# Nanobody edits at the surface of nicotinamide-nucleotide amidase

The target was nicotinamide-nucleotide amidase from Bacteroidota.

Target sequence: MPSILVTKSSKHLVANRLTIAFAESATAGRAAAEYSMVEDSGKLLKGGLVCYDACLKETILGVPTEMIKKYTPESAEVTKELAHRLKSLIDADVQVAITGLTSSGGSETLQKPVGTMFIHLVTKDKSIGIKEIFKGSPEEIVMQTIDQVAQLLLTYV

Starting nanobody, numbered sequentially rather than by an antibody scheme: EVQLLESGGGEVQPGGSLRLSCAASGFTIDDYAMSWYRQAPGKQREWVSTIFVDGDTKYAESVKGRFTISRDNAKNTLYLQMSSLRAEDTAVYYCAKSKYRLYESTDESLIDYWGQGTLVTVKP

The predicted pose of the binder on its target:
Amino acid sequence: MPSILVTKSSKHLVANRLTIAFAESATAGRAAAEYSMVEDSGKLLKGGLVCYDACLKETILGVPTEMIKKYTPESAEVTKELAHRLKSLIDADVQVAITGLTSSGGSETLQKPVGTMFIHLVTKDKSIGIKEIFKGSPEEIVMQTIDQVAQLLLTYV
Amino acid sequence: EVQLLESGGGEVQPGGSLRLSCAASGFTIDDYAMSWYRQAPGKQREWVSTIFVDGDTKYAESVKGRFTISRDNAKNTLYLQMSSLRAEDTAVYYCAKSKYRLYESTDESLIDYWGQGTLVTVKP
């Protein structure tokens, strides 16, 4: 069942006649799935792209190869690019991109440990990018990320 | 308890320089975006500069090239180096902490804590 924050943010979007789309790497479609289970989801959710493998960010959304090489697929810079480019694929009022590290074996460093998540939210008026470091299992990291998206939607959209 | 304490304001001649400091307590300064704002008498508060969590900086067009934002993580202190000061720079300057670990956005609604302010007066 969707969280309290997902439910509240979805009602906020519906009340304001706003639609949302997701570009998801580490959350692997779970953000779109949670928003698909709310009342009136058909009025708000346009869809999303699961760009889990790094090459999909380039081949589907056109993120420059050199950007992915320079910053890694899990970065503020790539996440920002995903959010801006998603508009060309899915015409929604709010574009949300998520990358990050839910488990080991990726691009983690001392400054980017497992649990690091990048969220970028774009509307006609706003471009908000945040970095968070969440604790827990991979699913707990994913669900905290989705709640952070919900909180941003409630506060700034 | 989060506290932001500005210092370094004062009177200066046109073309002069000042360095503002903001001593932070209750949080680690490089964990959040930190900003300077200013408010001239009778005017709305306006954004001056931000240093983001990744170290990137942004400046209002009116101060670009003249002001430099920086931080000293060991002293938990934010700075604003002001040079080539003009009469229109006269204002109370505020230190501000973002609510989130921002790497983009200068929207004032993202600020959760403000300092008391320090007055900068540029004599005509």
């Amino acid at each position: 069942m969707p969280s309290i924050l997902v439910t509240k943010s979805s009602k906020h979007l519906v009340a304001n006649r706003l639609t949302i789309a997701f570009a998801e790497s580490a959350t692997a479609g779970r953000a779109a799935a949670e928003y698909s289970m709310v009342e009136d989801s058909g009025k708000l959710l346009k869809g999303g792209l699961v760009c889990y493998d790094a090459c999909l960010k380039e081949t589907i959304l056109g993120v420059p190869t050199e950007m992915i090489k320079k910053y890694t697929p899990e970065s503020a810079e790539v996440t920002k690019e995903l959010a801006h480019r998603l508009k060309s694929l899915i015409d929604a009022d709010v574009q949300v991109a998520i990358t990050g590290l839910t488990s080991s074996g990726g691009s983690e460093t001392l400054q980017k440990p497992v649990g690091t998540m990048f969220i970028h939210l774009v509307t006609k008026d706003k471009s908000i990018g945040i970095k968070e470091i969440f604790k827990g299992s991979p699913e707990e990291i994913v669900m905290q990320t989705i709640d952070q998206v919900a909180q941003l939607l409630l506060t700034y959209v | 308890e989060v506290q932001l304490l500005e210092s370094g304001g004062g009177e200066v001649q046109p073309g002069g320089s000042l360095r503002l400091s903001c001593a932070a307590s209750g949080f680690t300064i490089d964990d959040y975006a930190m900003s300077w704002y200013r408010q001239a008498p009778g005017k709305q508060r306006e954004w001056v500069s931000t240093i983001f969590v990744d170290g990137d900086t942004k400046y209002a067009e009116s101060v670009k090239g003249r002001f430099t934002i920086s931080r000293d993580n060991a002293k938990n202190t934010l700075y604003l180096q002001m040079s080539s000061l003009r009469a229109e720079d006269t204002a109370v300057y505020y230190c501000a902490k973002s609510k989130y670990r921002l790497y983009e956005s200068t929207d004032e609604s993202l600020i959760d804590y403000w300092g008391q302010g320090t007055l900068v007066t540029v004599k005509p």

All structures and outcomes were computational predictions, and none was measured in a laboratory.

## 1. R101D and Y103T

The first candidate altered two residues in the binder's CDR3 loop. Arg101 had formed a salt bridge with target Glu132. Tyr103 had rested against target Ala76, His120, Gly129 and Ile130, with hydrogen bonds to His120 and the backbones of Ile119 and Gly129.

The pair was predicted to destabilize the complex severely, so the starting design remained the template for further edits. No reliable binding geometry emerged. Aspartate may have repelled Glu132, and threonine was probably too short to replace the tyrosine ring.

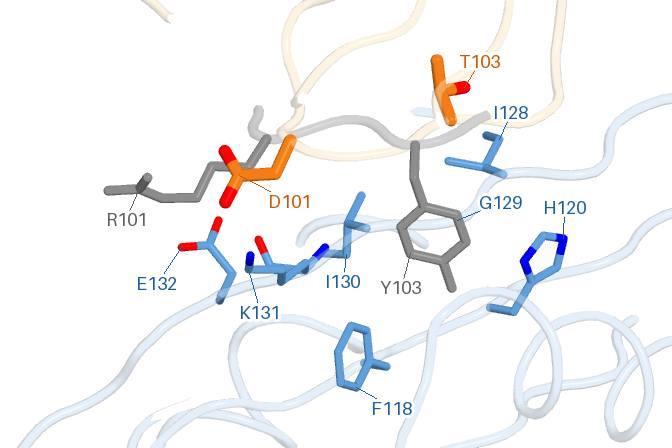
R101D and Y103T are shown with old side chains in gray, new ones in orange, and target residues, including His120, Ile130 and Glu132, in blue. Dashes in these pictures mark polar contacts in a single prediction; only those that persist from model to model count as bonds in the text.

## 2. Y100F, E104D and S109D

Binder Tyr100 had contacted target Ile130, Gln148, Leu152 and Tyr156, the last of which also touched binder Ser109. The binder's Glu104 had engaged target Lys80, His120, Ser127 and Gly129.

Together these edits were predicted to stabilize the complex, and the candidate became the template. Phe100 exchanged Tyr156 for target Gln151 and Thr155. Asp104 retained the Lys80 salt bridge and Gly129 backbone bond, while Asp109 only grazed the target. Elsewhere, binder Asp54 no longer lay near the like-charged target Glu77, although binder Asp107 lost its salt bridge to target Lys126. Reduced repulsion may have helped, but no single edit could be credited.

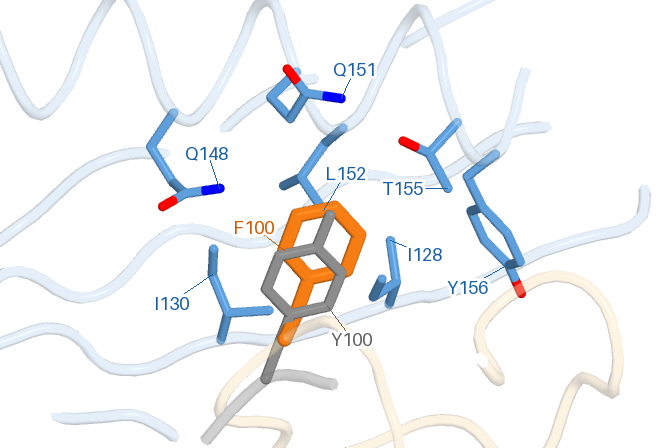
Y100F is shown among target Ile130, Gln148, Leu152, Thr155 and Tyr156.

## 3. R101Q and D109A

In the template, binder Arg101 had combined a backbone hydrogen bond to target Lys131 with the Glu132 salt bridge. Binder Asp109 had only brushed target Lys126 and Thr155.

A large destabilization was predicted, and neither edit was kept. Gln101 preserved the backbone bond but lost Glu132, and Ala109 scarcely reached Thr155. Binder Asp104 also lost its packing against target His120 and its backbone bond to Gly129. In this template, the arginine's salt bridge may have helped hold the loop in place.

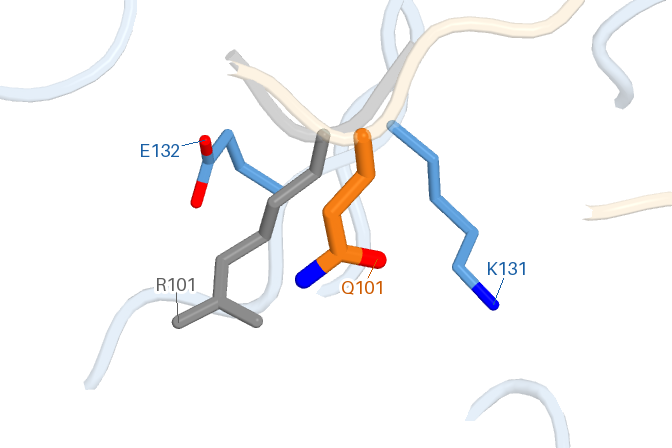
R101Q appears beside target Lys131 and Glu132.

## 4. L102Q and L110W

Both binder leucines had lain against target Ile128, and Leu110 had also touched target Tyr156.

Replacing them was predicted to destabilize the complex greatly, leaving the template unchanged. The binder could not be placed with confidence. Glutamine brought a polar amide to a hydrophobic contact, and tryptophan may have been too bulky for the space that leucine occupied.

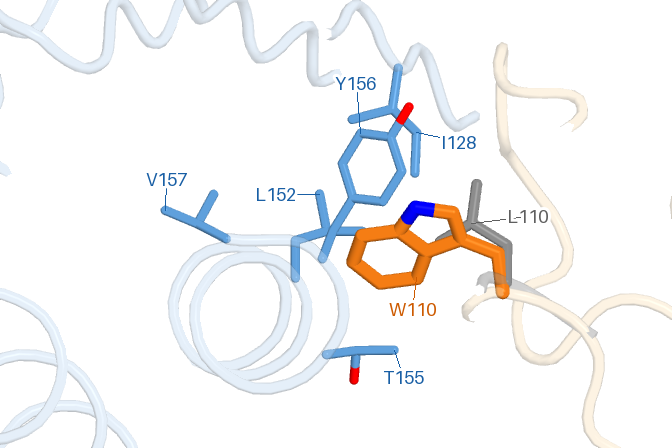
L110W is overlaid on the template's pose near target Ile128, Leu152 and Tyr156.

## 5. D54N and F100Y

Asp54, in the binder's CDR2, had made no consistent target contact in the template. Binder Phe100 had touched target Ile130 and the helical residues Gln148, Gln151, Leu152 and Thr155.

This candidate was predicted to stabilize the complex and replaced the template. Asn54 formed a hydrogen bond with target Glu77, plausibly because a neutral amide can donate to a carboxylate that aspartate would repel. Tyr100 settled against target Ile130, Leu152 and Tyr156, while binder Arg101 gave up its Glu132 salt bridge and leaned on target Lys131. Since both directions of the tyrosine–phenylalanine exchange had accompanied gains, neither ring was clearly preferable.

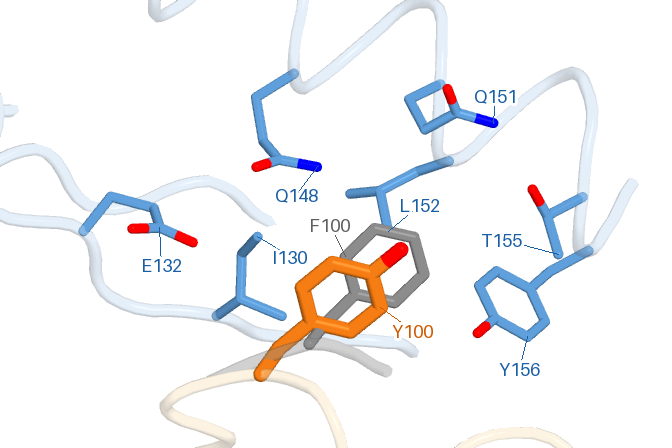
F100Y is drawn with target Ile130, Gln148, Leu152 and Tyr156.

## 6. V53I and R101Q

Binder Val53 had lacked a stable target contact. Binder Arg101 had rested on target Lys131 and shared a backbone hydrogen bond with it.

The prediction was a more stable complex, and both edits entered the template. Ile53 reached Lys131, probably through its extra carbon, and Gln101 kept both of the arginine's contacts. Unlike in candidate 3, R101Q had no salt bridge to break, which may explain the different result, although the accompanying edit also differed.

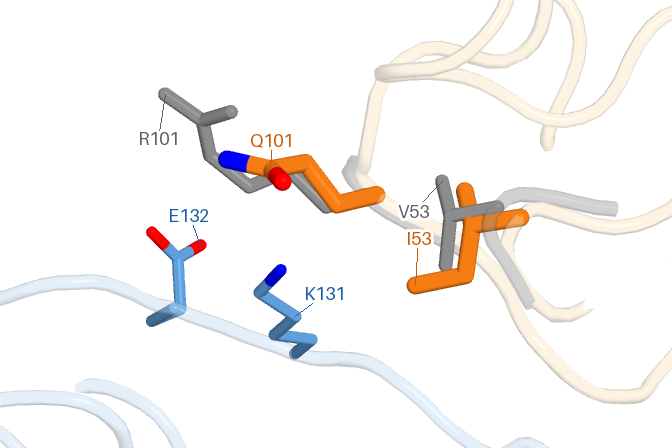
V53I and R101Q are shown next to target Lys131 and Glu132.

## 7. Y103M and L110I

Binder Tyr103 had nestled among target Ala76, Phe118, His120, Gly129 and Ile130 with its hydrogen bonds intact. Binder Leu110 had spanned target Ile128 and Tyr156.

These edits were predicted to destabilize the complex sharply and were discarded. No dependable pose was obtained. Methionine offered neither a flat ring nor a hydroxyl, which seemed the likelier cause, though the different branching of isoleucine could have contributed.

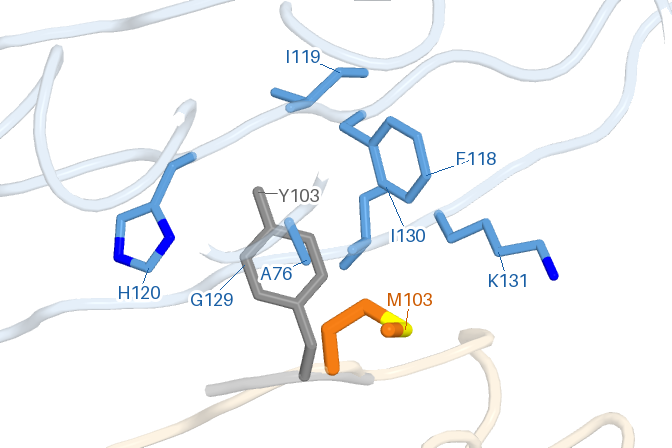
Y103M appears among target Ala76, Phe118, Ile119 and His120.

## 8. L102M and L110T

Binder Leu102 had only skimmed target residues Ile128 to Ile130, whereas binder Leu110 had sat against Ile128 and Tyr156.

The template was retained, because the pair was predicted to destabilize the complex substantially. Met102 gained packing against Ile130, but Thr110 kept only Tyr156. The bond from binder Asn54 to target Glu77 disappeared, as did the contact of binder Tyr103 with target Phe118. Threonine was perhaps too small and polar to cover Ile128.

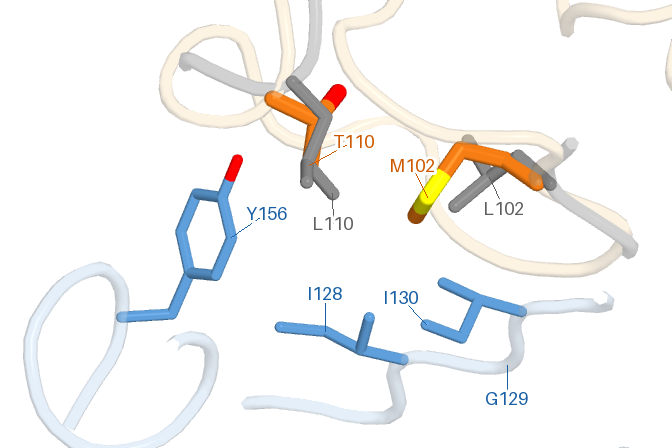
L102M and L110T are drawn with target Ile128, Gly129, Ile130 and Tyr156.

## 9. Y103R and D107L

Binder Tyr103 had occupied the site beside target Phe118 and His120, and binder Asp107 had regained its salt bridge to target Lys126 in this template.

Severe destabilization was predicted, and the candidate was dropped without yielding a trustworthy pose. A flexible, charged arginine probably suited the partly hydrophobic site poorly, and leucine could not pair with the lysine's charge.

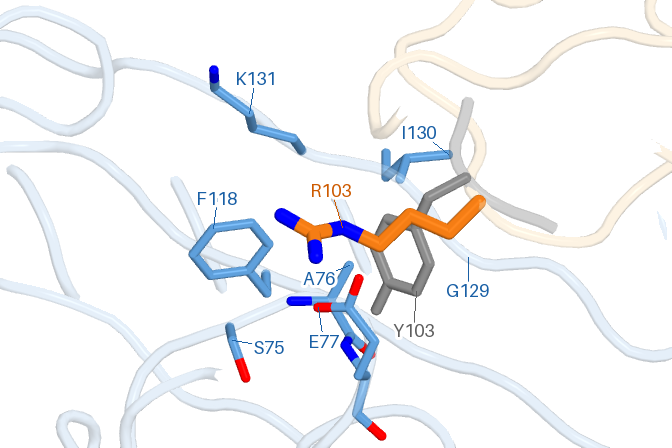
Y103R is superimposed on the template's pose near target Ala76, Glu77, Phe118 and Ile130.

## 10. Q101R and D104E

Both edits restored starting residues. Binder Gln101 had contacted target Lys131. Binder Asp104 had formed a salt bridge with target Lys80 and hydrogen bonds with His120, Ser127 and the Gly129 backbone.

The reversal was predicted to destabilize the complex and was not adopted. Arg101 matched the glutamine's contacts without recovering target Glu132. Glu104 kept most interactions but lost the His120 hydrogen bond, suggesting that the shorter acid fitted this polar cluster more closely.

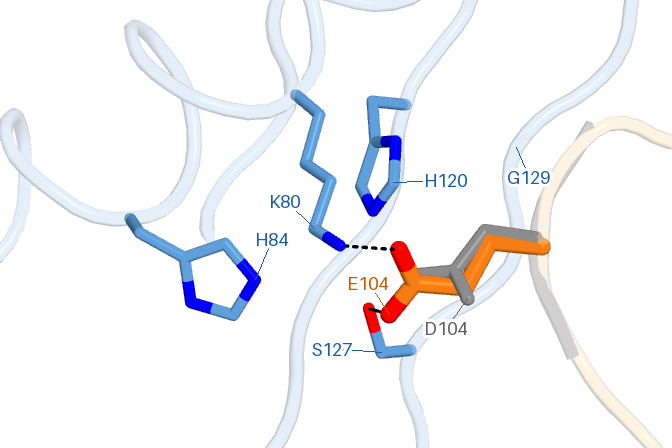
D104E is shown with target Lys80, His120, Ser127 and Gly129.

## 11. I53T and Y100H

Binder Ile53 had leaned on target Lys131, while binder Tyr100 had covered target Ile130, Leu152 and Tyr156.

In combination, the edits were predicted to destabilize the complex greatly, and the template stood. The binding geometry was uncertain, but both replacements were smaller and more polar, so they may have buried less hydrophobic surface.

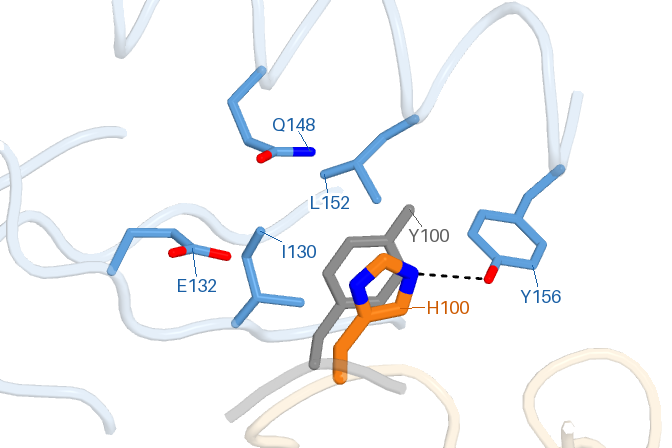
Y100H appears beside target Ile130, Leu152 and Tyr156.

## 12. Y100F and Y103I

Both binder tyrosines had touched target Ile130, with Tyr100 extending to target Leu152 and Tyr156, and Tyr103 to target Phe118 and His120.

The complex was predicted to be far less stable, and the edits were set aside. Phe100 made the same contacts as in candidate 2. Ile103 kept the backbone bond to target Gly129 but lost Phe118, His120 and the Ile119 hydrogen bond. Because phenylalanine had been tolerated earlier, Y103I was the likelier cause, and new contacts elsewhere, including binder Lys99 with target Thr155, did not compensate.

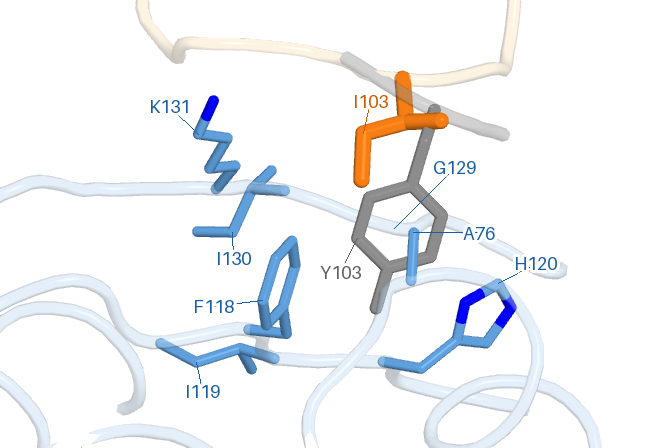
Y103I is drawn among target Ala76, Phe118, His120 and Ile130.

## 13. Y100R and Y103M

Binder Tyr100 had covered the patch around target Leu152, and binder Tyr103 had hydrogen-bonded to target Ile119, His120 and Gly129.

Removing both rings was predicted to destabilize the complex severely, so the template was kept. No credible pose resulted, as with the earlier Y103M candidate. Placing arginine's charge on a hydrophobic patch may have added a further penalty.

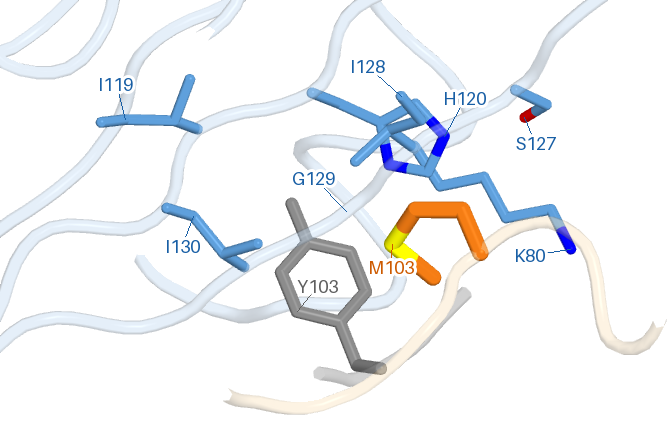
Y103M is laid onto the template's pose beside target Ile119, His120 and Gly129.

## 14. Y100W and Y103S

The binder's Tyr100 ring had met target Ile130, Leu152 and Tyr156, and its Tyr103 had adjoined target Ala76, Phe118 and His120.

This pair was predicted to cause a large destabilization and was rejected. Its contacts could not be assigned reliably. Serine retained a hydroxyl, but probably could neither reach as far as tyrosine nor fill the space left by the ring.

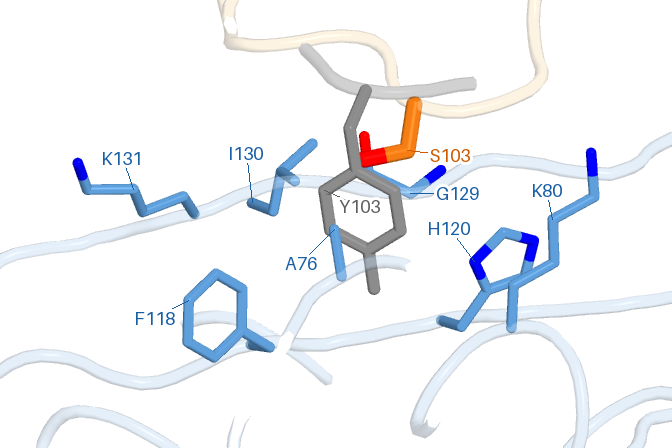
Y103S is overlaid on the template's pose with target Ala76, Phe118 and His120.

## 15. Y100W and D109Q

Binder Tyr100 and Asp109 had both rested against target Tyr156, with Tyr100 also touching target Ile130 and Leu152.

Even with binder Tyr103 intact, the candidate was predicted to destabilize the complex strongly and was not carried forward. Trp100 contacted target Gln148, Gln151 and Leu152 but lost Ile130 and Tyr156. Gln109 made only glancing contacts, and binder Asn54 lost its bond to target Glu77. The larger ring may have been unable to bridge strand and helix as tyrosine and phenylalanine had.

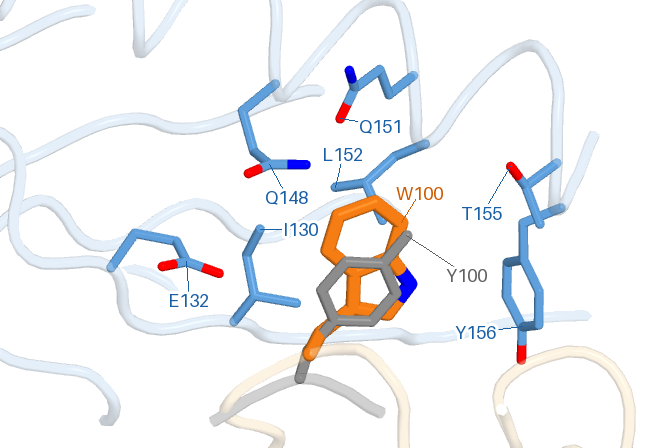
Y100W is shown near target Ile130, Gln148, Gln151 and Leu152.

## 16. K99D, D104G and S105L

Binder Lys99 had just reached target Tyr156, and binder Ser105 had touched target Ile128. Binder Asp104 had engaged target Lys80, His120, Ser127 and Gly129.

The three edits were predicted to destabilize the complex greatly and were discarded. No pose was well supported. Glycine removed a well-connected carboxylate and may have loosened the loop, although its effect could not be separated from the other edits.

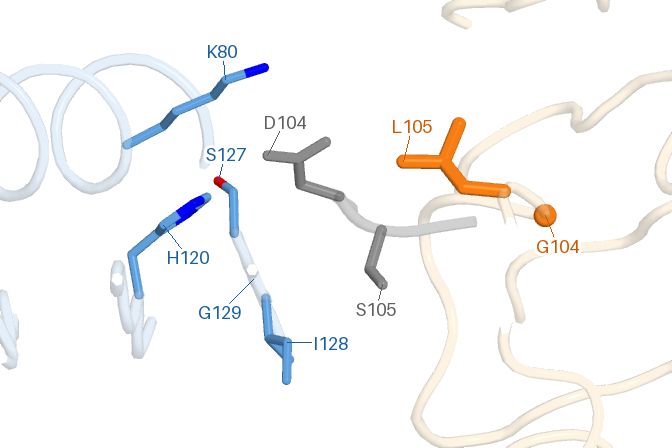
D104G and S105L are placed on the template's pose near target Lys80, His120, Ser127 and Ile128.

## The resulting design and the target's preferences

Candidate 6 was the best design overall, differing from the start by V53I, D54N, R101Q, E104D and S109D. Together, these edits were predicted to stabilize the complex greatly, and the interface was modelled with confidence.

Final sequence: EVQLLESGGGEVQPGGSLRLSCAASGFTIDDYAMSWYRQAPGKQREWVSTIFINGDTKYAESVKGRFTISRDNAKNTLYLQMSSLRAEDTAVYYCAKSKYQLYDSTDEDLIDYWGQGTLVTVKP

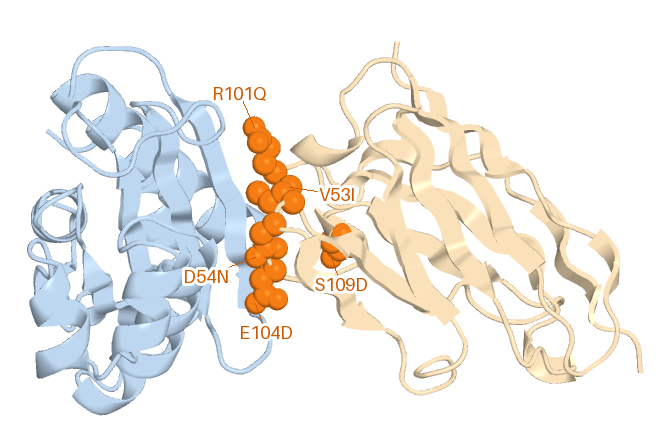
The whole final complex is shown with the target in pale blue, the binder in pale orange, and side chains that differ from the start as orange spheres.

The predictions favored a CDR3 whose backbone paired with target Gly129 and Lys131. At binder position 103, they favored tyrosine, which combined ring packing with hydrogen bonds around target His120. Position 100 suited tyrosine or phenylalanine against target Ile130 and Leu152, position 104 a short acid beside target Lys80, and position 110 leucine across target Ile128 and Tyr156. At the margins, the favored binder placed Ile53 and Gln101 against target Lys131, a neutral Asn54 beside target Glu77, and Asp107 opposite target Lys126.

Because edits always came in groups, each preference remained an inference. Within that limit, the predictions argued against replacing binder Tyr103 or Leu110, putting histidine, arginine or tryptophan at position 100, or removing a charge that was engaged in a salt bridge.